# Design review: a minibinder for ribonuclease P protein

The starting design was a 91-residue minibinder modelled against the ribonuclease P protein component of a Patescibacteria bacterium. Its first helix lay across the target's sheet, and its first strand paired with that sheet's edge.

Target sequence, possibly a single domain: MLKKANRINTTRELQKVYRGGKTLHTPALVVKFVAKLKTRIGFVISKKVSKQAVTRNRIKRVLREFMRVSIKKIQPGDYMIVVKPGADKYETFLIREQLEKSLKRSGLWQE

Starting binder: MSIEELSEEEKQELLDGFAMLLSVIAEFISPEIAERGSKIFEKIMKGDEEAFKEFNEFLKENDLDFEYFDEDSPYRYIFDIDKGEFYIEKQ

Predicted complex (target, then binder):
Amino acid sequence: MLKKANRINTTRELQKVYRGGKTLHTPALVVKFVAKLKTRIGFVISKKVSKQAVTRNRIKRVLREFMRVSIKKIQPGDYMIVVKPGADKYETFLIREQLEKSLKRSGLWQE
Amino acid sequence: MSIEELSEEEKQELLDGFAMLLSVIAEFISPEIAERGSKIFEKIMKGDEEAFKEFNEFLKENDLDFEYFDEDSPYRYIFDIDKGEFYIEKQ
Repeated sequence: MLKKANRINTTRELQKVYRGGKTLHTPALVVKFVAKLKTRIGFVISKKVSKQAVTRNRIKRVLREFMRVSIKKIQPGDYMIVVKPGADKYETFLIREQLEKSLKRSGLWQE
Repeated sequence: MSIEELSEEEKQELLDGFAMLLSVIAEFISPEIAERGSKIFEKIMKGDEEAFKEFNEFLKENDLDFEYFDEDSPYRYIFDIDKGEFYIEKQ
């Protein structure tokens, strides 16, 4: 039988791989960043933000396009952008502004 | 485009995206949900391609839209809750 230590939670093992990053909080977003040689971008949004697919897709599209045009201006690395419940109370341009300001204030924006 | 059409390098890109997603779920959503997803992810890493379908169902069960792309890849990887499956788009 495996010892208790050999049954280490796989979740914690995954978190070890992504240690050393920054976490940015805005009213609508959480951004997890881990420095790497090239940039990878992910978005997570749940139905708790909106049951309407059109709303969720609009938020993702605005943030995706902002990150895509920003790739050469931000520190290389992994960005996972989590849209928080309650984000749908903001106009989408305000959510984009929250993201932009957070990247600039955190030092990840490299003009 | 379907997962079966991906090269080995493209499959690895998708797996990297899954690892990022599970880390975020564990930290900001639910460690318990992330653990369930990680067990499925382990099957995929061992070469069980049917586990991709299982991971798809895992995301659907937890009502999570997910989207991921690499700056060098011509593809964007999407799980759309409303369609209930992964698909791939050129960007």

On the helix, binder Met20, Leu21, Val24 and Phe28 covered a patch including target Tyr18, Val30, Val44, Met80 and Val82. Binder residues 63, 65, 67, 69 and 71 made backbone hydrogen bonds to target Lys47, Ile45, Phe43, Ile41 and Thr39, respectively. Acidic binder side chains met target Lys32, Lys38, Arg40, Arg56 and Arg64.

All structures and shifts in binding were computed, and none was checked by experiment. Each design was made from, and compared with, the best so far, called the reference.

## 1. D82F

This change was predicted to destabilize the complex. Binder loop residue Asp82 had formed a salt bridge with target Arg56, whereas phenylalanine rested against target Ala53. A small nonpolar contact was probably poor compensation for the charge pair.

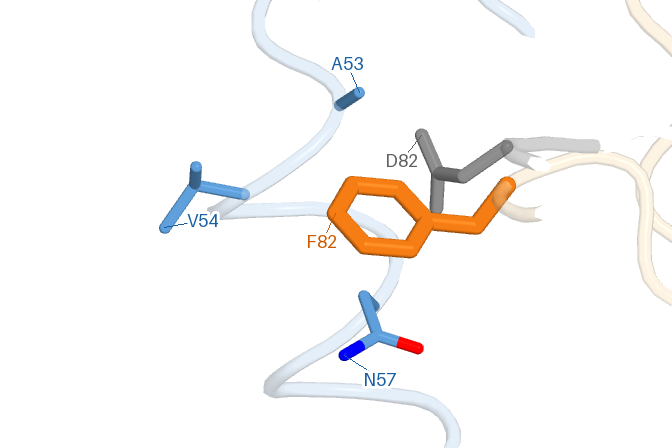
D82F near target Ala53, Val54 and Asn57, with the old binder overlaid on the new pose, the old side chain gray, the new orange and target residues blue. Each close-up shows one of several predicted models, with close polar atoms joined by dashes; the discussion ignores those that don't recur across predictions.

## 2. E35D, F69H and R76K

Together these were expected to hurt. Binder His69 kept the backbone bond but lost phenylalanine's packing against target Ile41 and Arg64. Binder Lys76 also lost packing on that arginine while keeping a like charge nearby, and position 35 was peripheral. Reduced packing may explain the result.

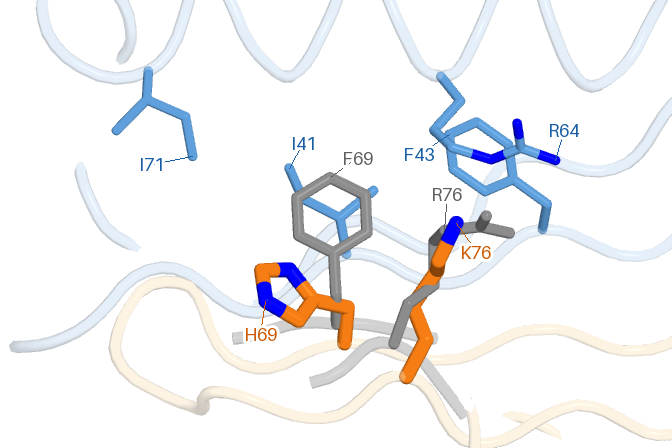
F69H and R76K beside target Ile41, Phe43 and Arg64.

## 3. M45K and F69I

This pair was predicted to stabilize the complex and became the reference. Binder Ile69 retained the backbone bond and contact with target Arg64, though not the packing on target Ile41. Binder residue 45, previously out of contact, now grazed target Thr10. Isoleucine suits strands, but the contacts did not explain the gain.

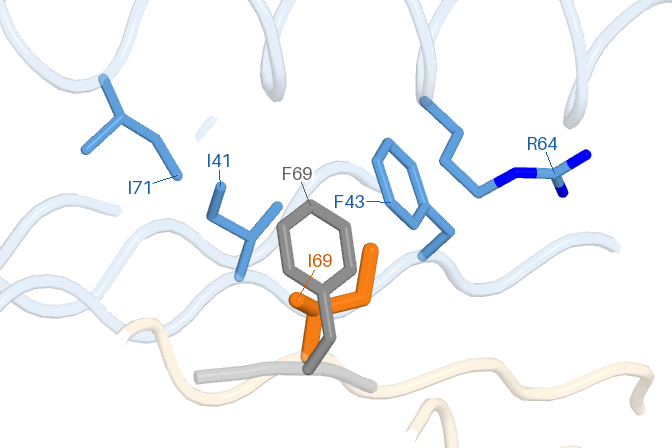
F69I among target Ile41, Phe43, Arg64 and Ile71.

## 4. F28Y and D65F

These changes were expected to reduce affinity sharply. Binder Phe65 gave up the salt bridge to target Arg56, and its backbone bond moved from target Ile45 to Phe43 as the pose shifted. Binder Tyr28 hydrogen-bonded to target Thr23 but stopped packing against it and Lys32. Disturbed strand pairing was a plausible cause.

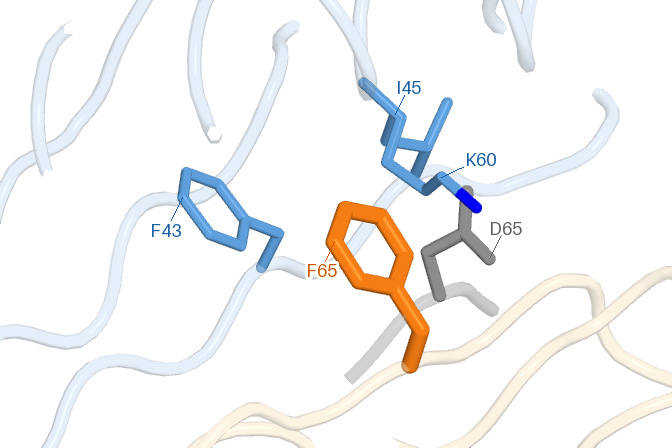
D65F near target Phe43, Ile45 and Lys60, with the old binder overlaid on the new pose.

## 5. K46I, L64W and E67Q

This design was predicted to be very harmful. On the binder strand, Glu67 had bridged to target Lys60 and Arg64; the glutamine side chain offered only a hydrogen bond to the latter. Binder Trp64 added contact with target Val44, and position 46 stayed off the interface. The lost charge probably outweighed the added packing.

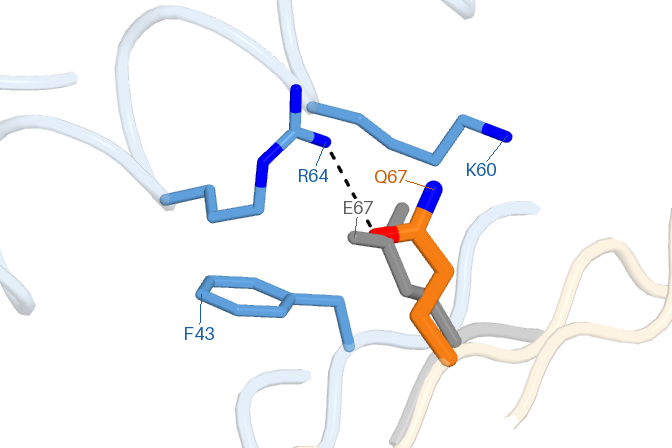
E67Q facing target Phe43, Lys60 and Arg64.

## 6. K46M and E67S

The pair was predicted to destabilize the complex greatly. Binder Ser67 kept its backbone bond but lost the salt bridges and the packing against target Phe43 and Arg64. Binder Met46 only brushed target Leu2. Alongside design 5, this suggested that glutamate's charge and reach mattered here.

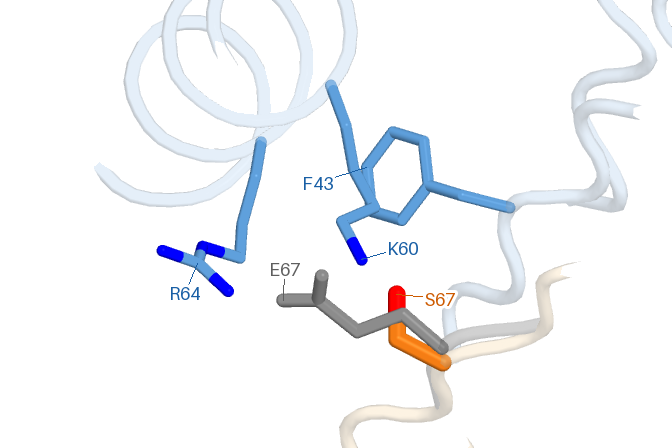
E67S beside target Phe43, Lys60 and Arg64.

## 7. A19M and D63N

These were predicted to be harmless but no improvement, so the reference stood. Binder Met19 reached from the helix to target Val17. Binder Asn63 met target Lys47 just as aspartate had, suggesting that this loop contact needed no charge.

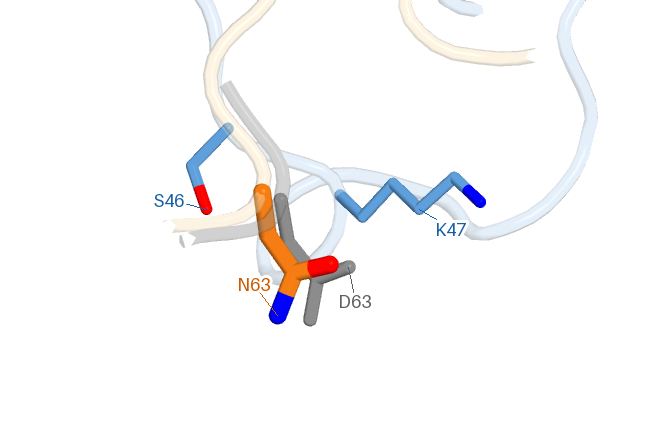
D63N next to target Ser46 and Lys47.

## 8. D63G, E71L and D82R

These loop changes were expected to hurt badly. Binder Leu71 gained packing on target Ile41, Met67 and Arg68, but binder Gly63 lost its packing on target Lys47. Binder Arg82 forfeited the bridge to target Arg56 and brought positive charge toward a basic surface, a likely liability consistent with design 1.

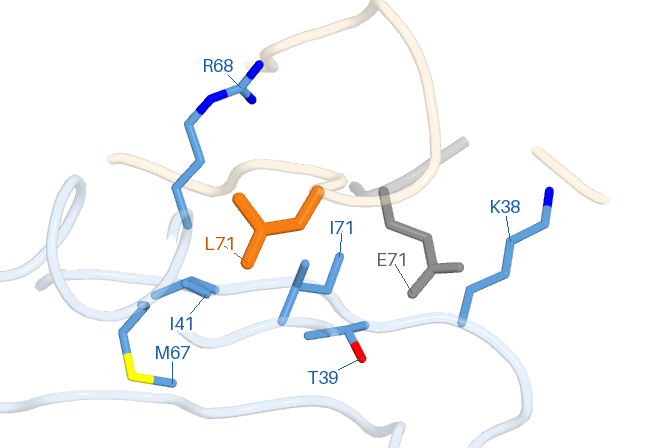
E71L among target Thr39, Ile41, Met67, Arg68 and Ile71.

## 9. F66Y and I69Q

This combination was expected to reduce affinity. Either ring at binder position 66 made only marginal contact, while binder Gln69 lost the packing against target Arg64. As with histidine, a polar residue seemed a poorer partner for the arginine's hydrocarbon stem.

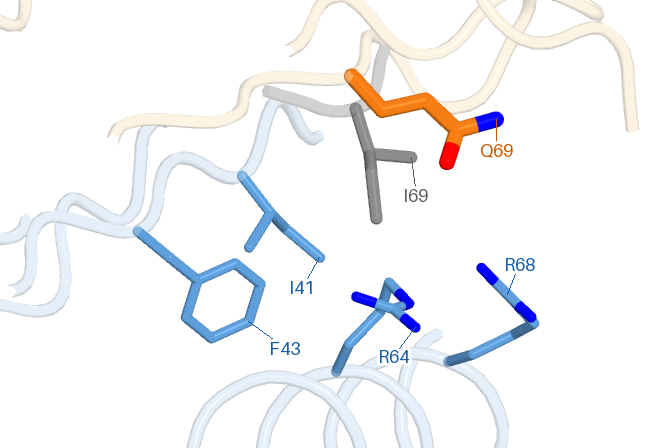
I69Q near target Ile41, Phe43, Arg64 and Arg68.

## 10. D65E

This change was expected to enhance affinity and was carried forward. Binder Asp65 had bridged to target Arg56; glutamate reached both Arg56 and Lys60 while preserving the backbone bond to target Ile45. The extra methylene apparently placed the charge better without disturbing the strand.

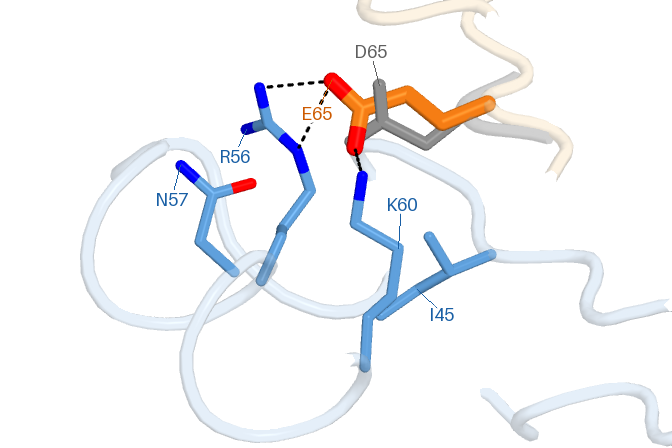
D65E with target Ile45, Arg56 and Lys60.

## 11. L22E, E27Y and D70T

The set was predicted to be strongly harmful. On the binder helix, Glu22 lost leucine's packing against target Leu14, and Tyr27 exchanged a salt bridge with target Lys32 for packing. Binder Thr70 still lay against target Arg40. Either helix change could have been costly, since each removed a chemically matched pairing.

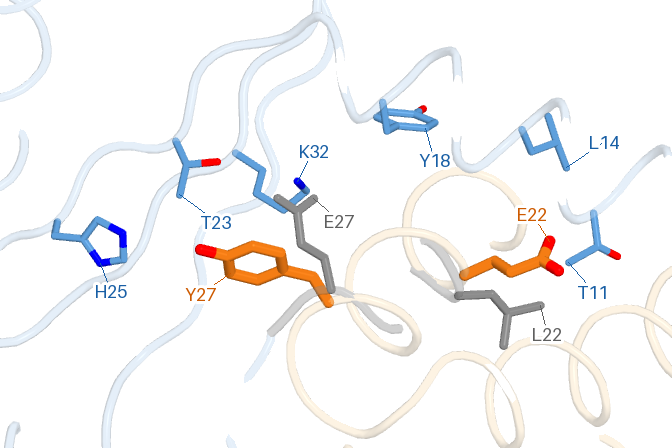
E27Y and L22E near target Thr11, Leu14, Thr23 and Lys32.

## 12. D16E, E42D and D72V

A large loss of affinity was expected from these changes. Binder Glu16 kept the bridge to target Arg40, and binder residue 42 traded packing on target Thr10 for a hydrogen bond to Thr11. Binder Val72 touched target Lys38 but could not pair with its charge, perhaps the main cost.

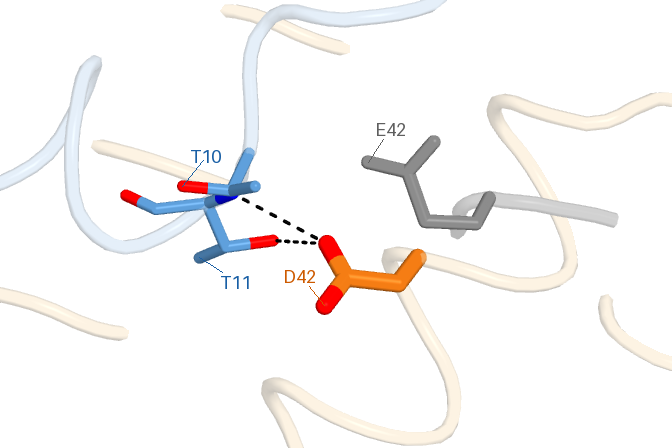
E42D beside target Thr10 and Thr11.

## 13. E4D, S23A and V24A

This design was predicted to be roughly neutral and was not kept. Binder Ala23 still met target Tyr18, while binder Ala24 held target Met80 but lost Val82. Binder position 4 remained out of contact. The helix seemed to tolerate smaller side chains here.

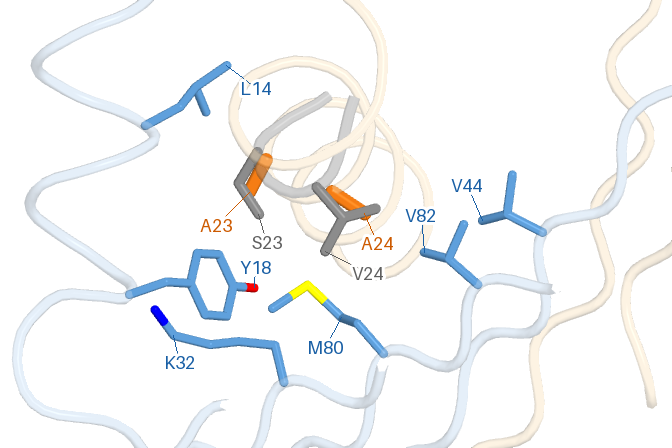
V24A and S23A facing target Leu14, Tyr18, Met80 and Val82.

## 14. L21F

This single change was predicted to destabilize the complex severely. Both side chains contacted target Val44, but binder Leu64, Glu67 and Glu71 lost packing on target Ser46, Lys60 and Lys38, respectively. The bulkier ring may have nudged the binder strand, though the contacts did not fully explain so large an effect.

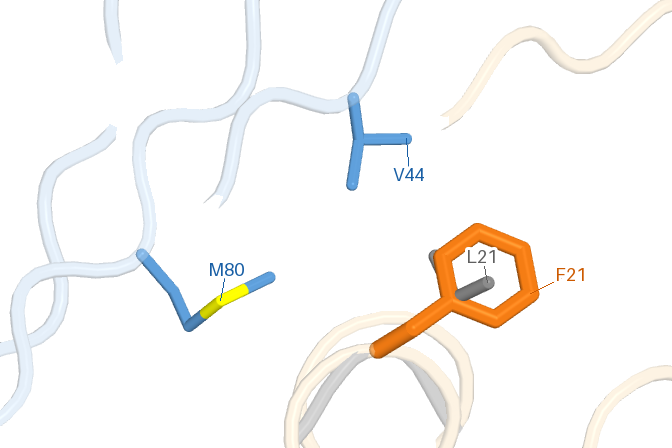
L21F near target Val44 and Met80.

## 15. S23A, D70P and I81V

These changes were expected to help, and all entered the reference. Binder Ala23 added target Leu14 to its Tyr18 contact, binder Pro70 largely withdrew from target Arg40, and binder Val81 stayed against target Lys47. Binder Asp82 gained a salt bridge to that lysine, although binder Glu71 lost its hydrogen bonds to target Thr39. Better helix packing, a stiffer loop or the new bridge could each have contributed.

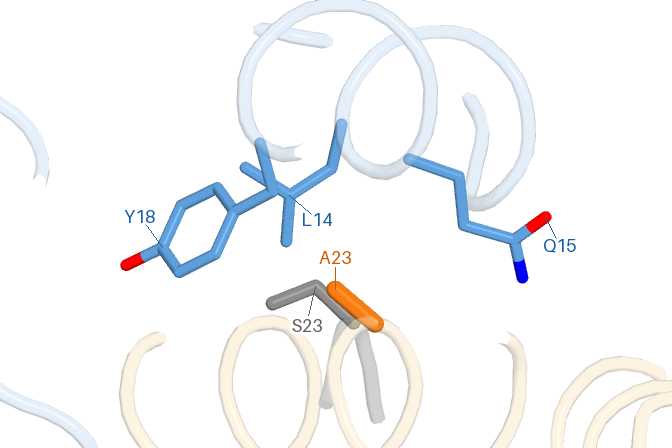
S23A beside target Leu14, Gln15 and Tyr18.

## 16. E42N

This change was expected to leave affinity about the same, and the reference was retained. Neither side chain, on the binder's second helix, made lasting contact with the target, which probably explains the indifference.

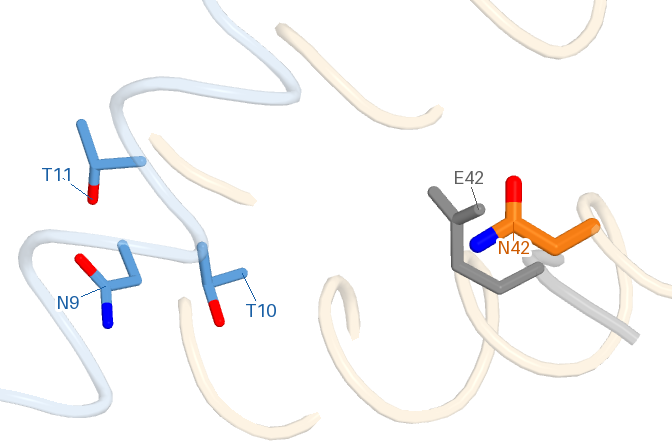
E42N with target Asn9, Thr10 and Thr11.

## The resulting binder

Design 15 was the best overall, carrying S23A, M45K, D65E, F69I, D70P and I81V. It was predicted to form a far more stable complex than the starting design, and its interface was modelled with confidence.

Final binder: MSIEELSEEEKQELLDGFAMLLAVIAEFISPEIAERGSKIFEKIKKGDEEAFKEFNEFLKENDLEFEYIPEDSPYRYIFDVDKGEFYIEKQ

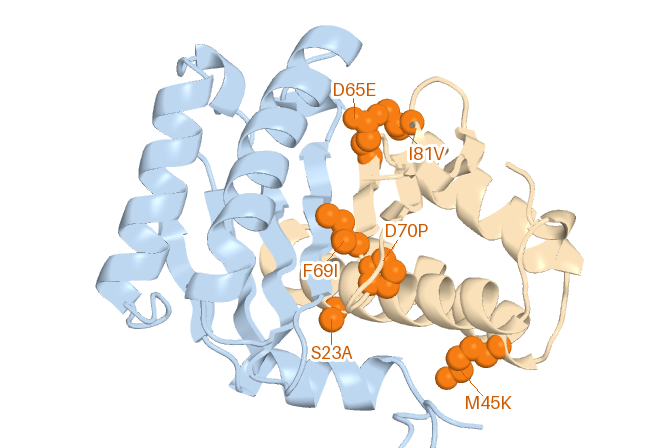
The whole final complex, with the target pale blue, the binder pale orange and side chains that differ from the start as orange spheres.

## What this target wants

The predictions favored a binder strand paired with the target's sheet edge, with acidic side chains facing the basic helix nearby. That meant glutamate at binder positions 65 and 67 and aspartate in the loop at 82, serving target Arg56, Lys60 and Arg64. Binder position 69 did best with a nonpolar residue.

On the binder helix, the favored designs kept hydrophobic Met20, Leu21, Leu22 and Phe28, and alanine was tolerated at 23 and 24. Binder Glu27 and Asp72 looked worth keeping opposite target Lys32 and Lys38, although that evidence, like that for binder positions 22, 67 and 69, came from combined changes.

The predictions argued against phenylalanine at binder position 21, polar residues at 69, and trading salt bridges for extra nonpolar contact.